# Fitting a minibinder to the surface of RlpA

The surface we are looking at is a patch of strands and loops, with exposed backbone, a few aromatic rings and scattered charges. It belongs to RlpA, a bacterial endolytic peptidoglycan transglycosylase, and a helical minibinder of 64 residues covers it.

Here is the target: MQQKTVSTPQPGVCNGPSVEISGADPHYETPNATANQDYERDGKSYKIVQDPSNFTQTGLAAIYDAEPNSNLTASGEAFDPTQLTAAHPTLPIPSYVRVTNVANGRMIVVRINDRGPYGTDRVISLSRASADRLNTSNNTKVRIDPIIVAADGSLSGPGMACTTVAKTNLCATCPSGS

And here is the starting binder: NEDSDELIQIFIEMEDEEELFNNMKNAFEYGQKSESELKYYEEKLKKSPRAKKIFERVMRELRQ

Computed backbone of the complex, before any changes:
Amino acid sequence: MQQKTVSTPQPGVCNGPSVEISGADPHYETPNATANQDYERDGKSYKIVQDPSNFTQTGLAAIYDAEPNSNLTASGEAFDPTQLTAAHPTLPIPSYVRVTNVANGRMIVVRINDRGPYGTDRVISLSRASADRLNTSNNTKVRIDPIIVAADGSLSGPGMACTTVAKTNLCATCPSGS
Amino acid sequence: NEDSDELIQIFIEMEDEEELFNNMKNAFEYGQKSESELKYYEEKLKKSPRAKKIFERVMRELRQ
């Protein structure tokens, strides 16, 4: 792409074309009052993020392994490793984030429905399905950017920058950078 | 620890000061670090004048 009309990027301006991302389908969900209470664990205090619109993080991902006989997330849902979900210590539950694998640029939307990871500075714990879609391992650097879903279904937030949340559209004749 | 060292390296490599400020603030404000963890970050970030400056700014804001 030739830089013809742009002198400098502004905050929130993409340095390239918009990309479509897939994954979980963001929709409005009622906040989970129990899961969104500030809490203490192992002598540390966790404050739930009240306004995720400016909440971006970069760090290592973990992959969420189910404990024996453990089957409920913080949202009270059964943990399903085939769903595009993740755990975060302080983001609202439920909520949606765009996760980017920094090394390969893959992006997916995941649904935050659990708390953790704990005992680590890793920023997010991904379900197996989420990790596979991102081609990640336990040592993969990721960036997370929240997607804000309004009651009318409209999407905003840093996770919408330079992207559209769209159905996967496999095109036999797509003009890939050609 | 090793996870902390990776995050420290991410902070040191982040050249945009406002991006660094936001990332550091988010890392320390919500999932609170113990005082010993914060001292570890402070010690390790000293090797980058930019990261040290931003860490001090973040801590000043959080101690409000």
């Amino acid at each position: 792409m030739q830089q013809k009309t742009v002198s400098t990027p502004q905050p929130g301006v993409c340095n390239g074309p918009s990309v479509e991302i897939s994954g979980a389908d963001p929709h409005y969900e009622t906040p989970n009052a129990t899961a969104n209470q500030d809490y203490e664990r192992d002598g540390k205090s966790y404050k739930i993020v009240q306004d995720p619109s400016n909440f971006t993080q970069t760090g290592l991902a973990a992959i969420y392994d189910a404990e024996p006989n453990s089957n409920l997330t913080a949202s009270g849902e059964a943990f399903d490793p085939t769903q595009l979900t993740a755990a975060h210590p302080t983001l609202p539950i439920p909520s949606y984030v765009r996760v980017t694998n920094v090394a390969n640029g893959r992006m997916i939307v995941v649904r935050i429905n659990d708390r953790g990871p704990y005992g680590t500075d890793r920023v997010i714990s991904l379900s197996r399905a989420s990790a596979d879609r991102l081609n990640t391992s336990n040592n993969t650097k990721v960036r997370i950017d929240p997607i804000i879903v309004a009651a009318d279904g409209s999407l905003s937030g840093p996770g919408m920058a330079c992207t559209t949340v769209a159905k996967t559209n496999l095109c036999a004749t797509c003009p890939s950078g050609s | 620890n090793e996870d902390s060292d990776e995050l420290i390296q991410i902070f040191i490599e982040m050249e945009d000061e406002e991006e660094l400020f936001n990332n550091m603030k988010n890392a320390f404000e919500y999932g609170q670090k113990s005082e010993s963890e914060l001292k570890y970050y402070e010690e390790k970030l000293k090797k980058s004048p930019r990261a040290k400056k931003i860490f001090e700014r973040v801590m000043r804001e959080l101690r409000q």

Every structure and outcome we discuss comes from computer prediction, and none has been checked by experiment. Each mutant carries one or two swaps in the binder and is compared with the template, our best design so far.

## Serine in place of Asn23, lysine in place of Tyr30

Asn23, in the second helix, hydrogen-bonds to the backbone of target Thr58. Tyr30, in the following loop, pairs backbones with target Lys47 and rests against Lys47, Val49, Phe55 and Thr90.

This mutant is predicted to bind far worse and cannot be placed reliably. Either lost anchor could be responsible.

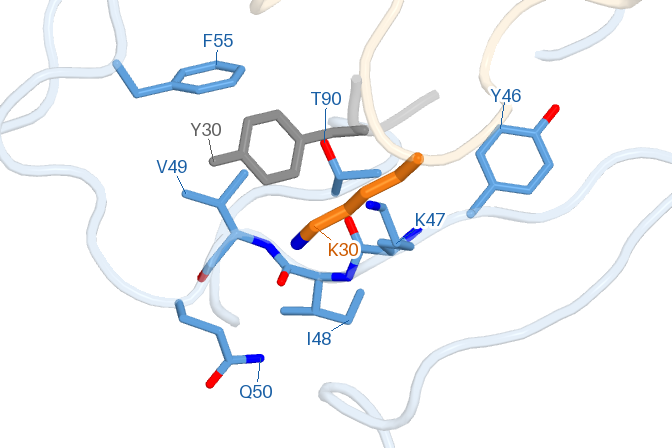
Lysine (orange) in place of Tyr30 (gray), overlaid on the template's pose, with target Lys47, Val49, Phe55 and Thr90 in blue. Only one of the repeated predictions is pictured each time, with dashes for its possible hydrogen bonds; only those that persist from model to model count as bonds in the text.

## Leucine in place of Asn23, arginine in place of Gly31

Again we swap the partner of target Thr58, now along with loop residue Gly31, which grazes target Ser45, Tyr46 and Thr90.

The modelled interface deteriorates sharply, leaving no trustworthy arrangement. Leucine's side chain cannot hydrogen-bond, and arginine may crowd the loop.

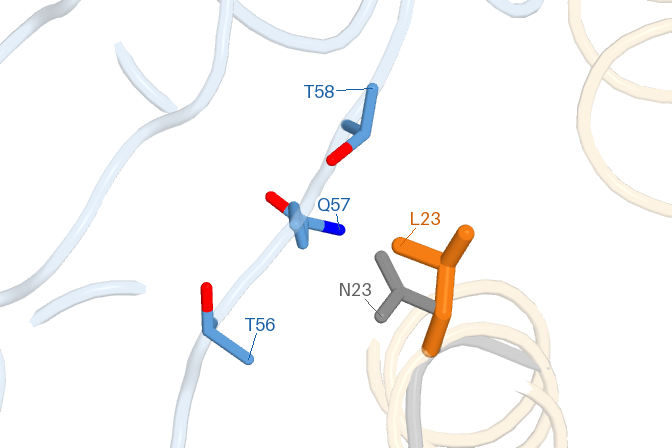
Leucine in place of Asn23, superimposed beside target Thr56, Gln57 and Thr58.

## Tyrosine in place of Asn26

From the second helix, Asn26 touches target Phe55 and hydrogen-bonds to the backbone of Thr56.

The swap is expected to reduce affinity. Tyrosine meets target Phe55 and Gln57 but loses the hydrogen bond. Binder Gly31 gains a backbone bond to target Ser45, while Tyr30 loses its own to target Lys47, along with its Val49 and Thr90 contacts. The larger ring probably displaces the loop.

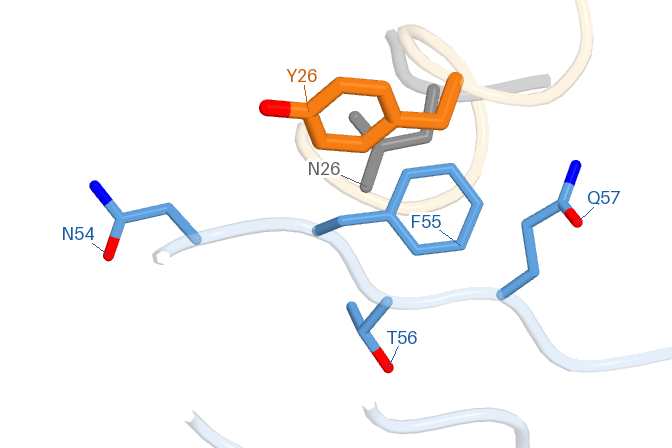
Tyrosine in place of Asn26, near target Phe55, Thr56 and Gln57.

## Tyrosine in place of Ser4

Ser4, early in the first helix, hydrogen-bonds to target Asp121.

With tyrosine, the design is predicted to bind worse, and its placement is uncertain. The hydroxyl presumably now sits too far out to serve the same partner.

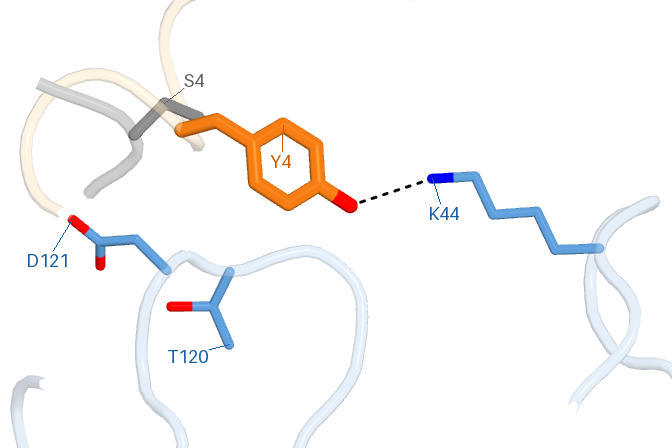
Tyrosine in place of Ser4, with target Lys44, Thr120 and Asp121.

## Glutamine in place of Glu13

Further along that helix, Glu13 only brushes target Lys141.

Predicted binding is essentially unchanged, and we keep the template. Glutamine finds no lasting partner, suggesting that this charge matters little here.

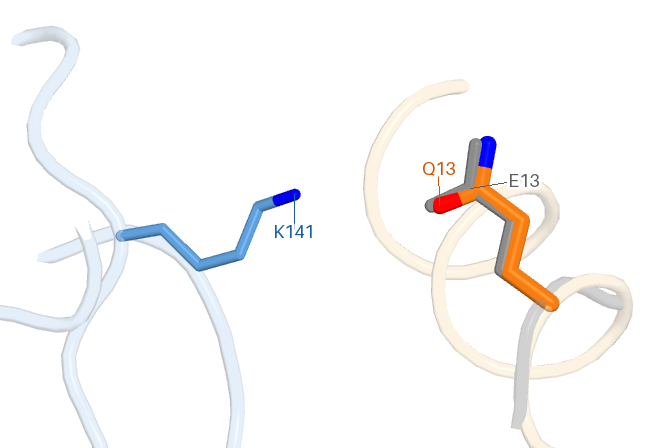
Glutamine in place of Glu13, near target Lys141.

## Asparagine in place of Tyr30

Now Tyr30 changes alone. Recall that it lies against target Lys47, Val49, Phe55 and Thr90.

The modelled interface deteriorates. Asparagine touches only Lys47, without the backbone bond, and smaller contact shifts appear elsewhere. The ring seems both to fill this patch and to position the loop.

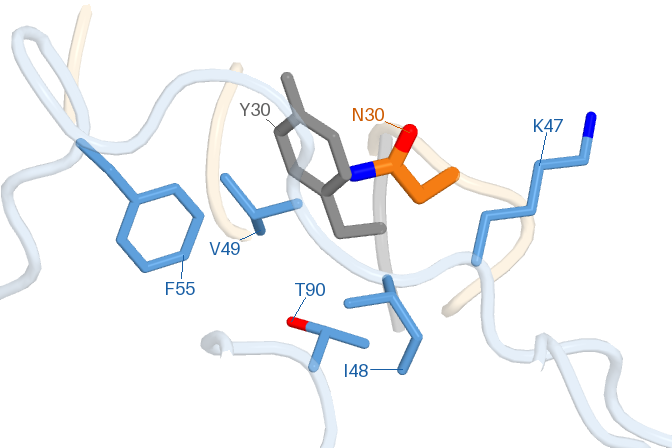
Asparagine in place of Tyr30, among target Lys47, Val49, Phe55 and Thr90.

## Valine in place of Ile10, leucine in place of Asn23

Ile10, in the first helix, sits against target Thr58, Gly59 and Lys141, while Asn23 bonds to the same strand.

We get far worse predicted binding and no dependable pose. Valine may leave a gap, but all three mutants lacking Asn23 so far fare similarly, which casts suspicion on that loss without isolating it.

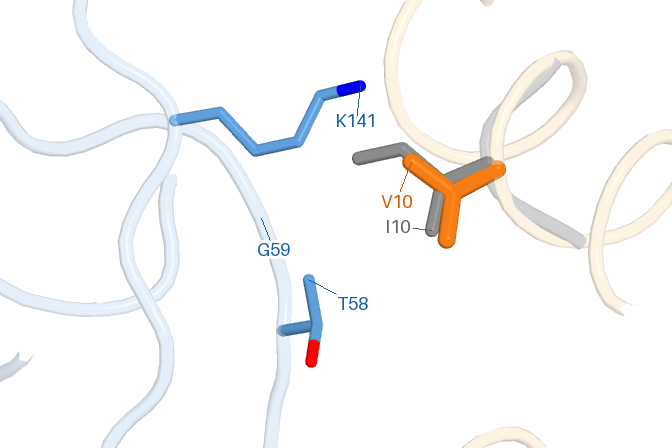
Valine in place of Ile10, superimposed beside target Thr58, Gly59 and Lys141.

## Lysine in place of Glu2, isoleucine in place of Gly31

Glu2, in the first helix, has no regular partner, and Gly31 only skims target Ser45, Tyr46 and Thr90.

The modelled interface improves, and this mutant becomes the template. Ile31 nestles against target Tyr46 and Pro89, and binder Gln32 adds a hydrogen bond to the backbone of target Ser45. Since Lys2 makes no lasting contact, the new hydrophobic packing is the likelier cause, though the swaps come together.

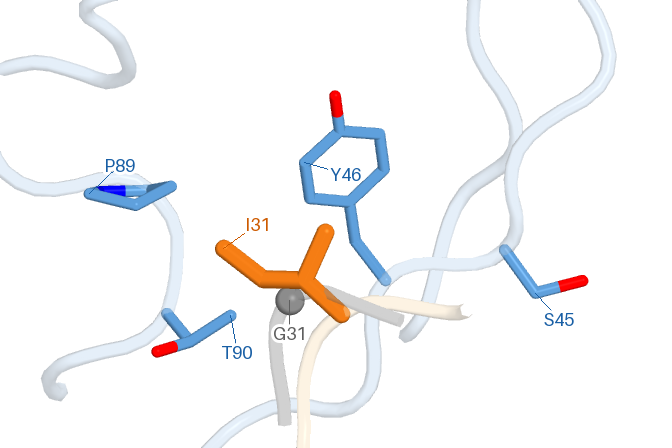
Isoleucine in place of Gly31, with target Ser45, Tyr46 and Pro89.

## Tryptophan in place of Glu29, lysine in place of Glu37

Glu29 ends the second helix, just reaching target Lys47. Glu37, in the third, forms a salt bridge with target Lys44.

Together the swaps are expected to reduce affinity greatly, and no clear pose emerges. Lysine facing lysine could turn attraction into repulsion, and tryptophan's bulk may contribute.

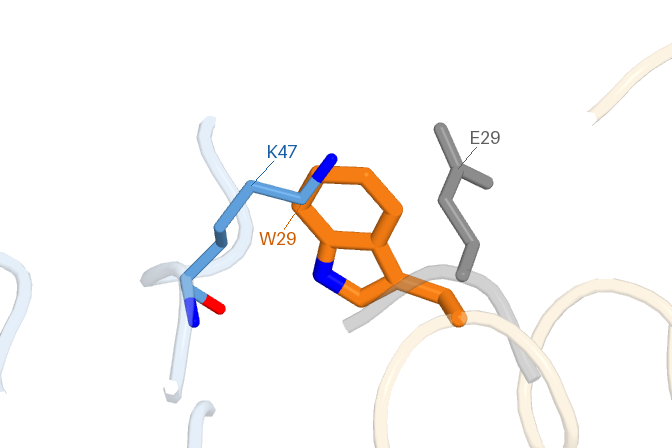
Tryptophan in place of Glu29, superimposed beside target Lys47.

## Alanine in place of Glu6

Glu6, in the first helix, leans on target Leu60.

This mutant is predicted to bind far worse. The binder adopts a different pose, with Ala6 against target Gly105 and Met107. Glutamate's carbon chain may help seat the helix, although that contact hardly explains so large an effect.

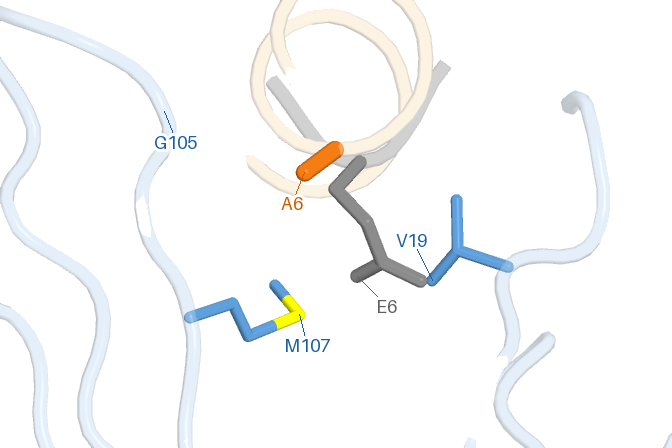
Alanine in place of Glu6, with the template overlaid on the mutant's pose, near target Val19, Gly105 and Met107.

## Serine in place of Asp3, tryptophan in place of Ile31

Asp3, in the first helix, hydrogen-bonds to target Thr120, touches Asp121 and forms a salt bridge with Arg122. Ile31 covers target Tyr46 and Pro89.

The modelled interface deteriorates severely, with no convincing placement. Serine gives up the charge pair, and tryptophan may be too large.

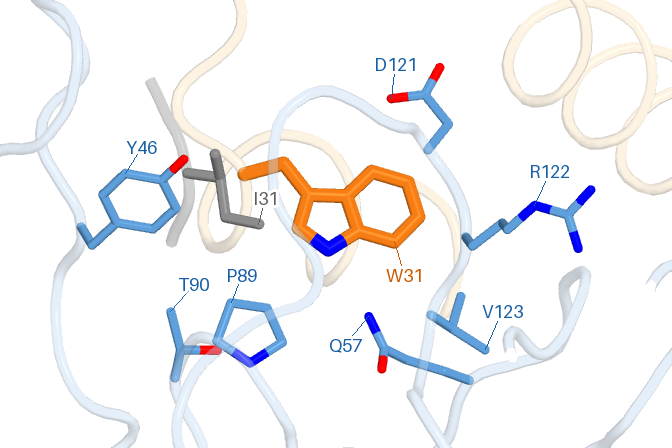
Tryptophan in place of Ile31, superimposed among target Tyr46, Pro89 and Asp121.

## Glutamate in place of Lys2, alanine in place of Glu19

Lys2, without a steady partner, returns to its starting identity. Glu19, in the second helix, lightly touches target Arg143.

The pair is predicted to bind better, and we carry both swaps forward. Neither new residue holds on to the target, so direct contacts do not explain the gain.

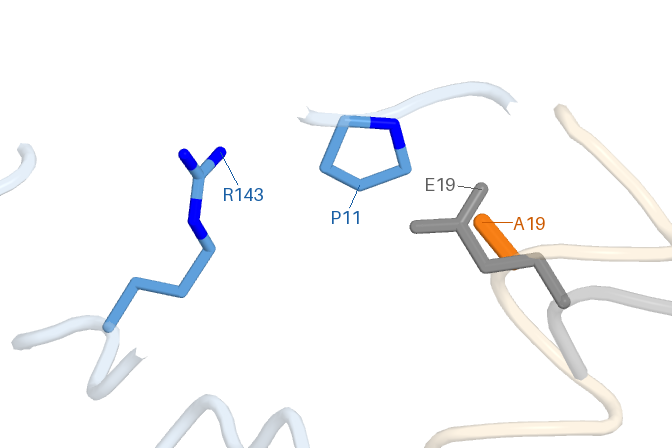
Alanine in place of Glu19, with target Pro11 and Arg143.

## Aspartate in place of Ser4, leucine in place of Ile31

Ser4 bonds to target Asp121, and Ile31 lies on target Tyr46 and Pro89.

Expected affinity falls steeply, and the binder's position is unresolved. Two neighbouring aspartates would probably repel, and leucine's different branching may fit less well.

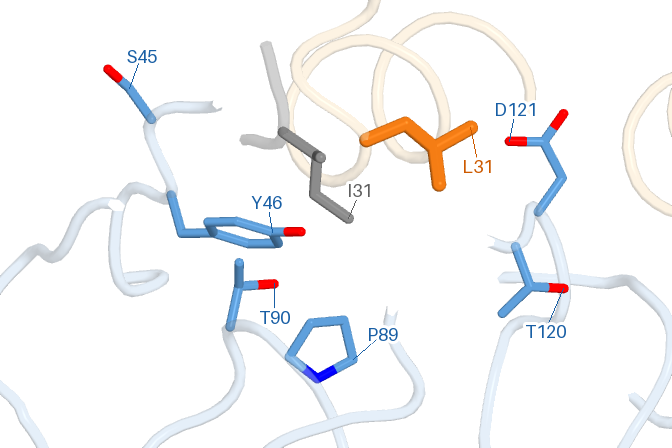
Leucine in place of Ile31, superimposed beside target Tyr46 and Pro89.

## Glutamine in place of Ile10, threonine in place of Gln64

Ile10 contacts target Thr58, Gly59 and Lys141, whereas Gln64, at the binder's end, has no stable contact.

The mutant is predicted to bind much worse, without a credible pose. Making the packed position 10 polar is the more plausible cause.

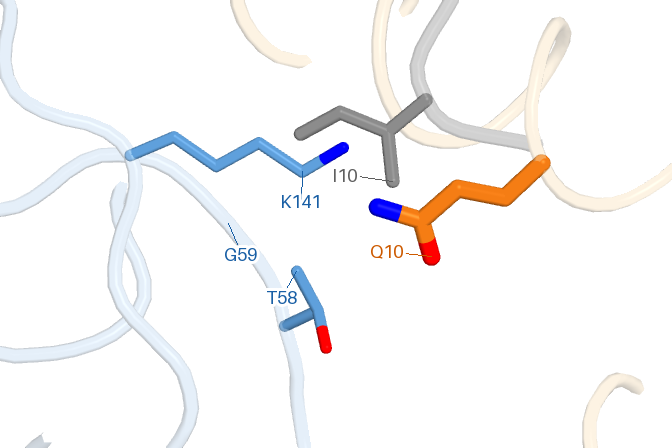
Glutamine in place of Ile10, near target Thr58, Gly59 and Lys141.

## Glutamate in place of Ala19

Ala19 has no consistent target contact, and this swap alone restores the original residue.

The modelled interface deteriorates. Glutamate forms a salt bridge with target Arg143 and binder Asn23 reaches target Gln57, but binder Asn22 loses its hydrogen bond to the backbone of target Asn54. This supports alanine's own contribution: perhaps the salt bridge draws the helix out of a better position.

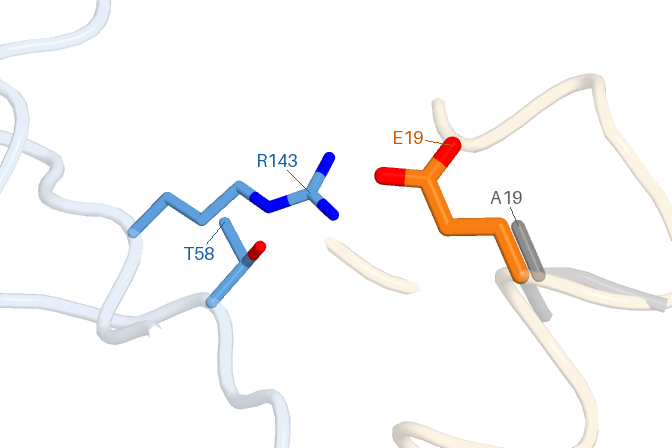
Glutamate in place of Ala19, with target Thr58 and Arg143.

## Glutamine in place of Leu7

Leu7, in the first helix, rests against target Asp121.

The swap is expected to enhance affinity, and it joins the template. Gln7 hydrogen-bonds to the backbone of target Thr58. Binder Asn23 gains contact with target Gln57, while Asp3 leaves target Asp121. An amide that satisfies exposed backbone probably suits this polar spot better than a hydrocarbon.

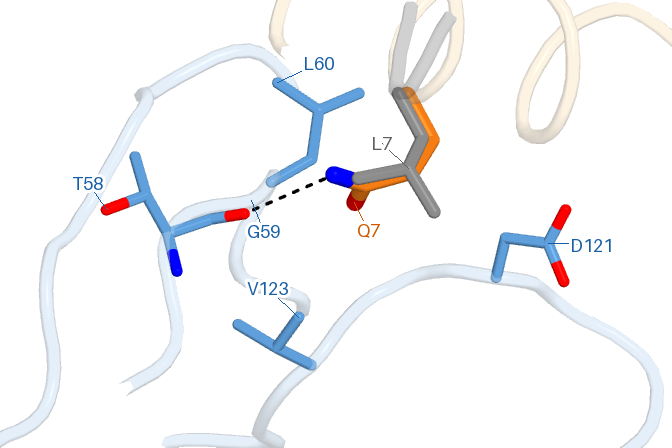
Glutamine in place of Leu7, among target Thr58, Gly59 and Asp121.

## Aspartate in place of Met14, tyrosine in place of Asn26

Met14, just past the first helix, touches target Thr58. Asn26 now bonds to the backbones of target Asn54 and Thr56 and contacts Phe55.

Predicted binding is far worse, with no settled placement. Tyrosine was already unfavorable alone, and burying a charge at position 14 may add to the cost.

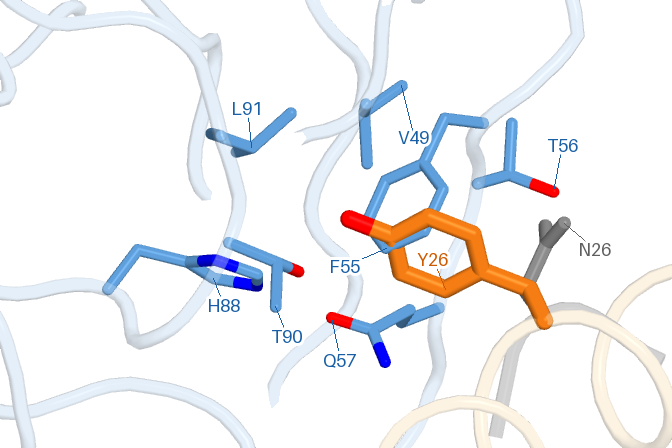
Tyrosine in place of Asn26, superimposed near target Phe55, Thr56 and Gln57.

## Aspartate in place of Asn23, threonine in place of Ile31

Asn23 touches target Gln57 and bonds to the Thr58 backbone, while Ile31 spans target Tyr46 and Pro89.

This mutant is predicted to bind worse. Asp23 keeps the Gln57 contact, hydrogen-bonds to target Thr56 and Thr58, and pairs with Arg143, but the backbone bond is gone. Thr31 retains only target Tyr46. Either loss might outweigh the new polar contacts.

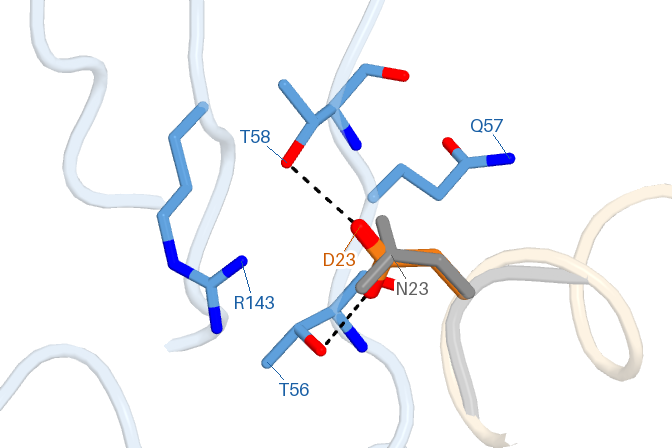
Aspartate in place of Asn23, with target Thr56, Thr58 and Arg143.

## What RlpA asks of a binder

Our best design carries glutamine in place of Leu7, alanine in place of Glu19 and isoleucine in place of Gly31. Its interface is modelled with confidence, and it is predicted to bind far better than the start.

Here is its sequence: NEDSDEQIQIFIEMEDEEALFNNMKNAFEYIQKSESELKYYEEKLKKSPRAKKIFERVMRELRQ

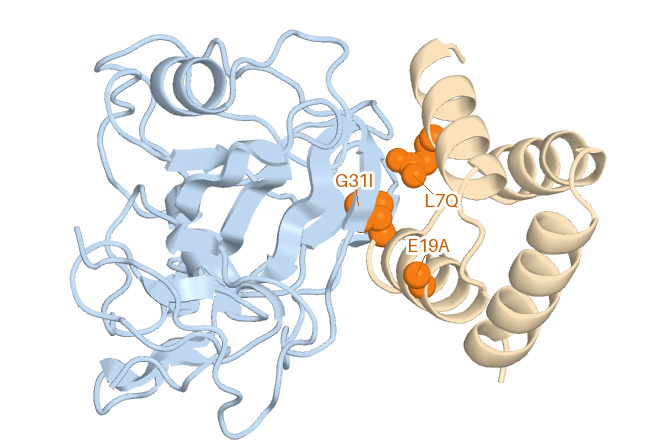
The final complex, with the target pale blue, the binder pale orange and side chains that differ from the start as orange spheres.

The predictions favor neutral amides at binder positions 7, 22, 23 and 26, bonding to the target backbone between Asn54 and Thr58. They also favor fitted packing: Ile10 and Met14 over target Thr58, an aromatic ring at position 30 by target Val49 and Phe55, and isoleucine at 31 against target Tyr46 and Pro89.

Around that core, the preferred design keeps Glu6 on target Leu60, a small hydrogen-bond donor at position 4 for target Asp121, and acids at 3 and 37 facing target Arg122 and Lys44. The predictions discourage tyrosine at 4 or 26 and trimming the side chain at 6 or 30. They also prefer alanine to glutamate at 19, a reminder that a new salt bridge need not improve a modelled interface.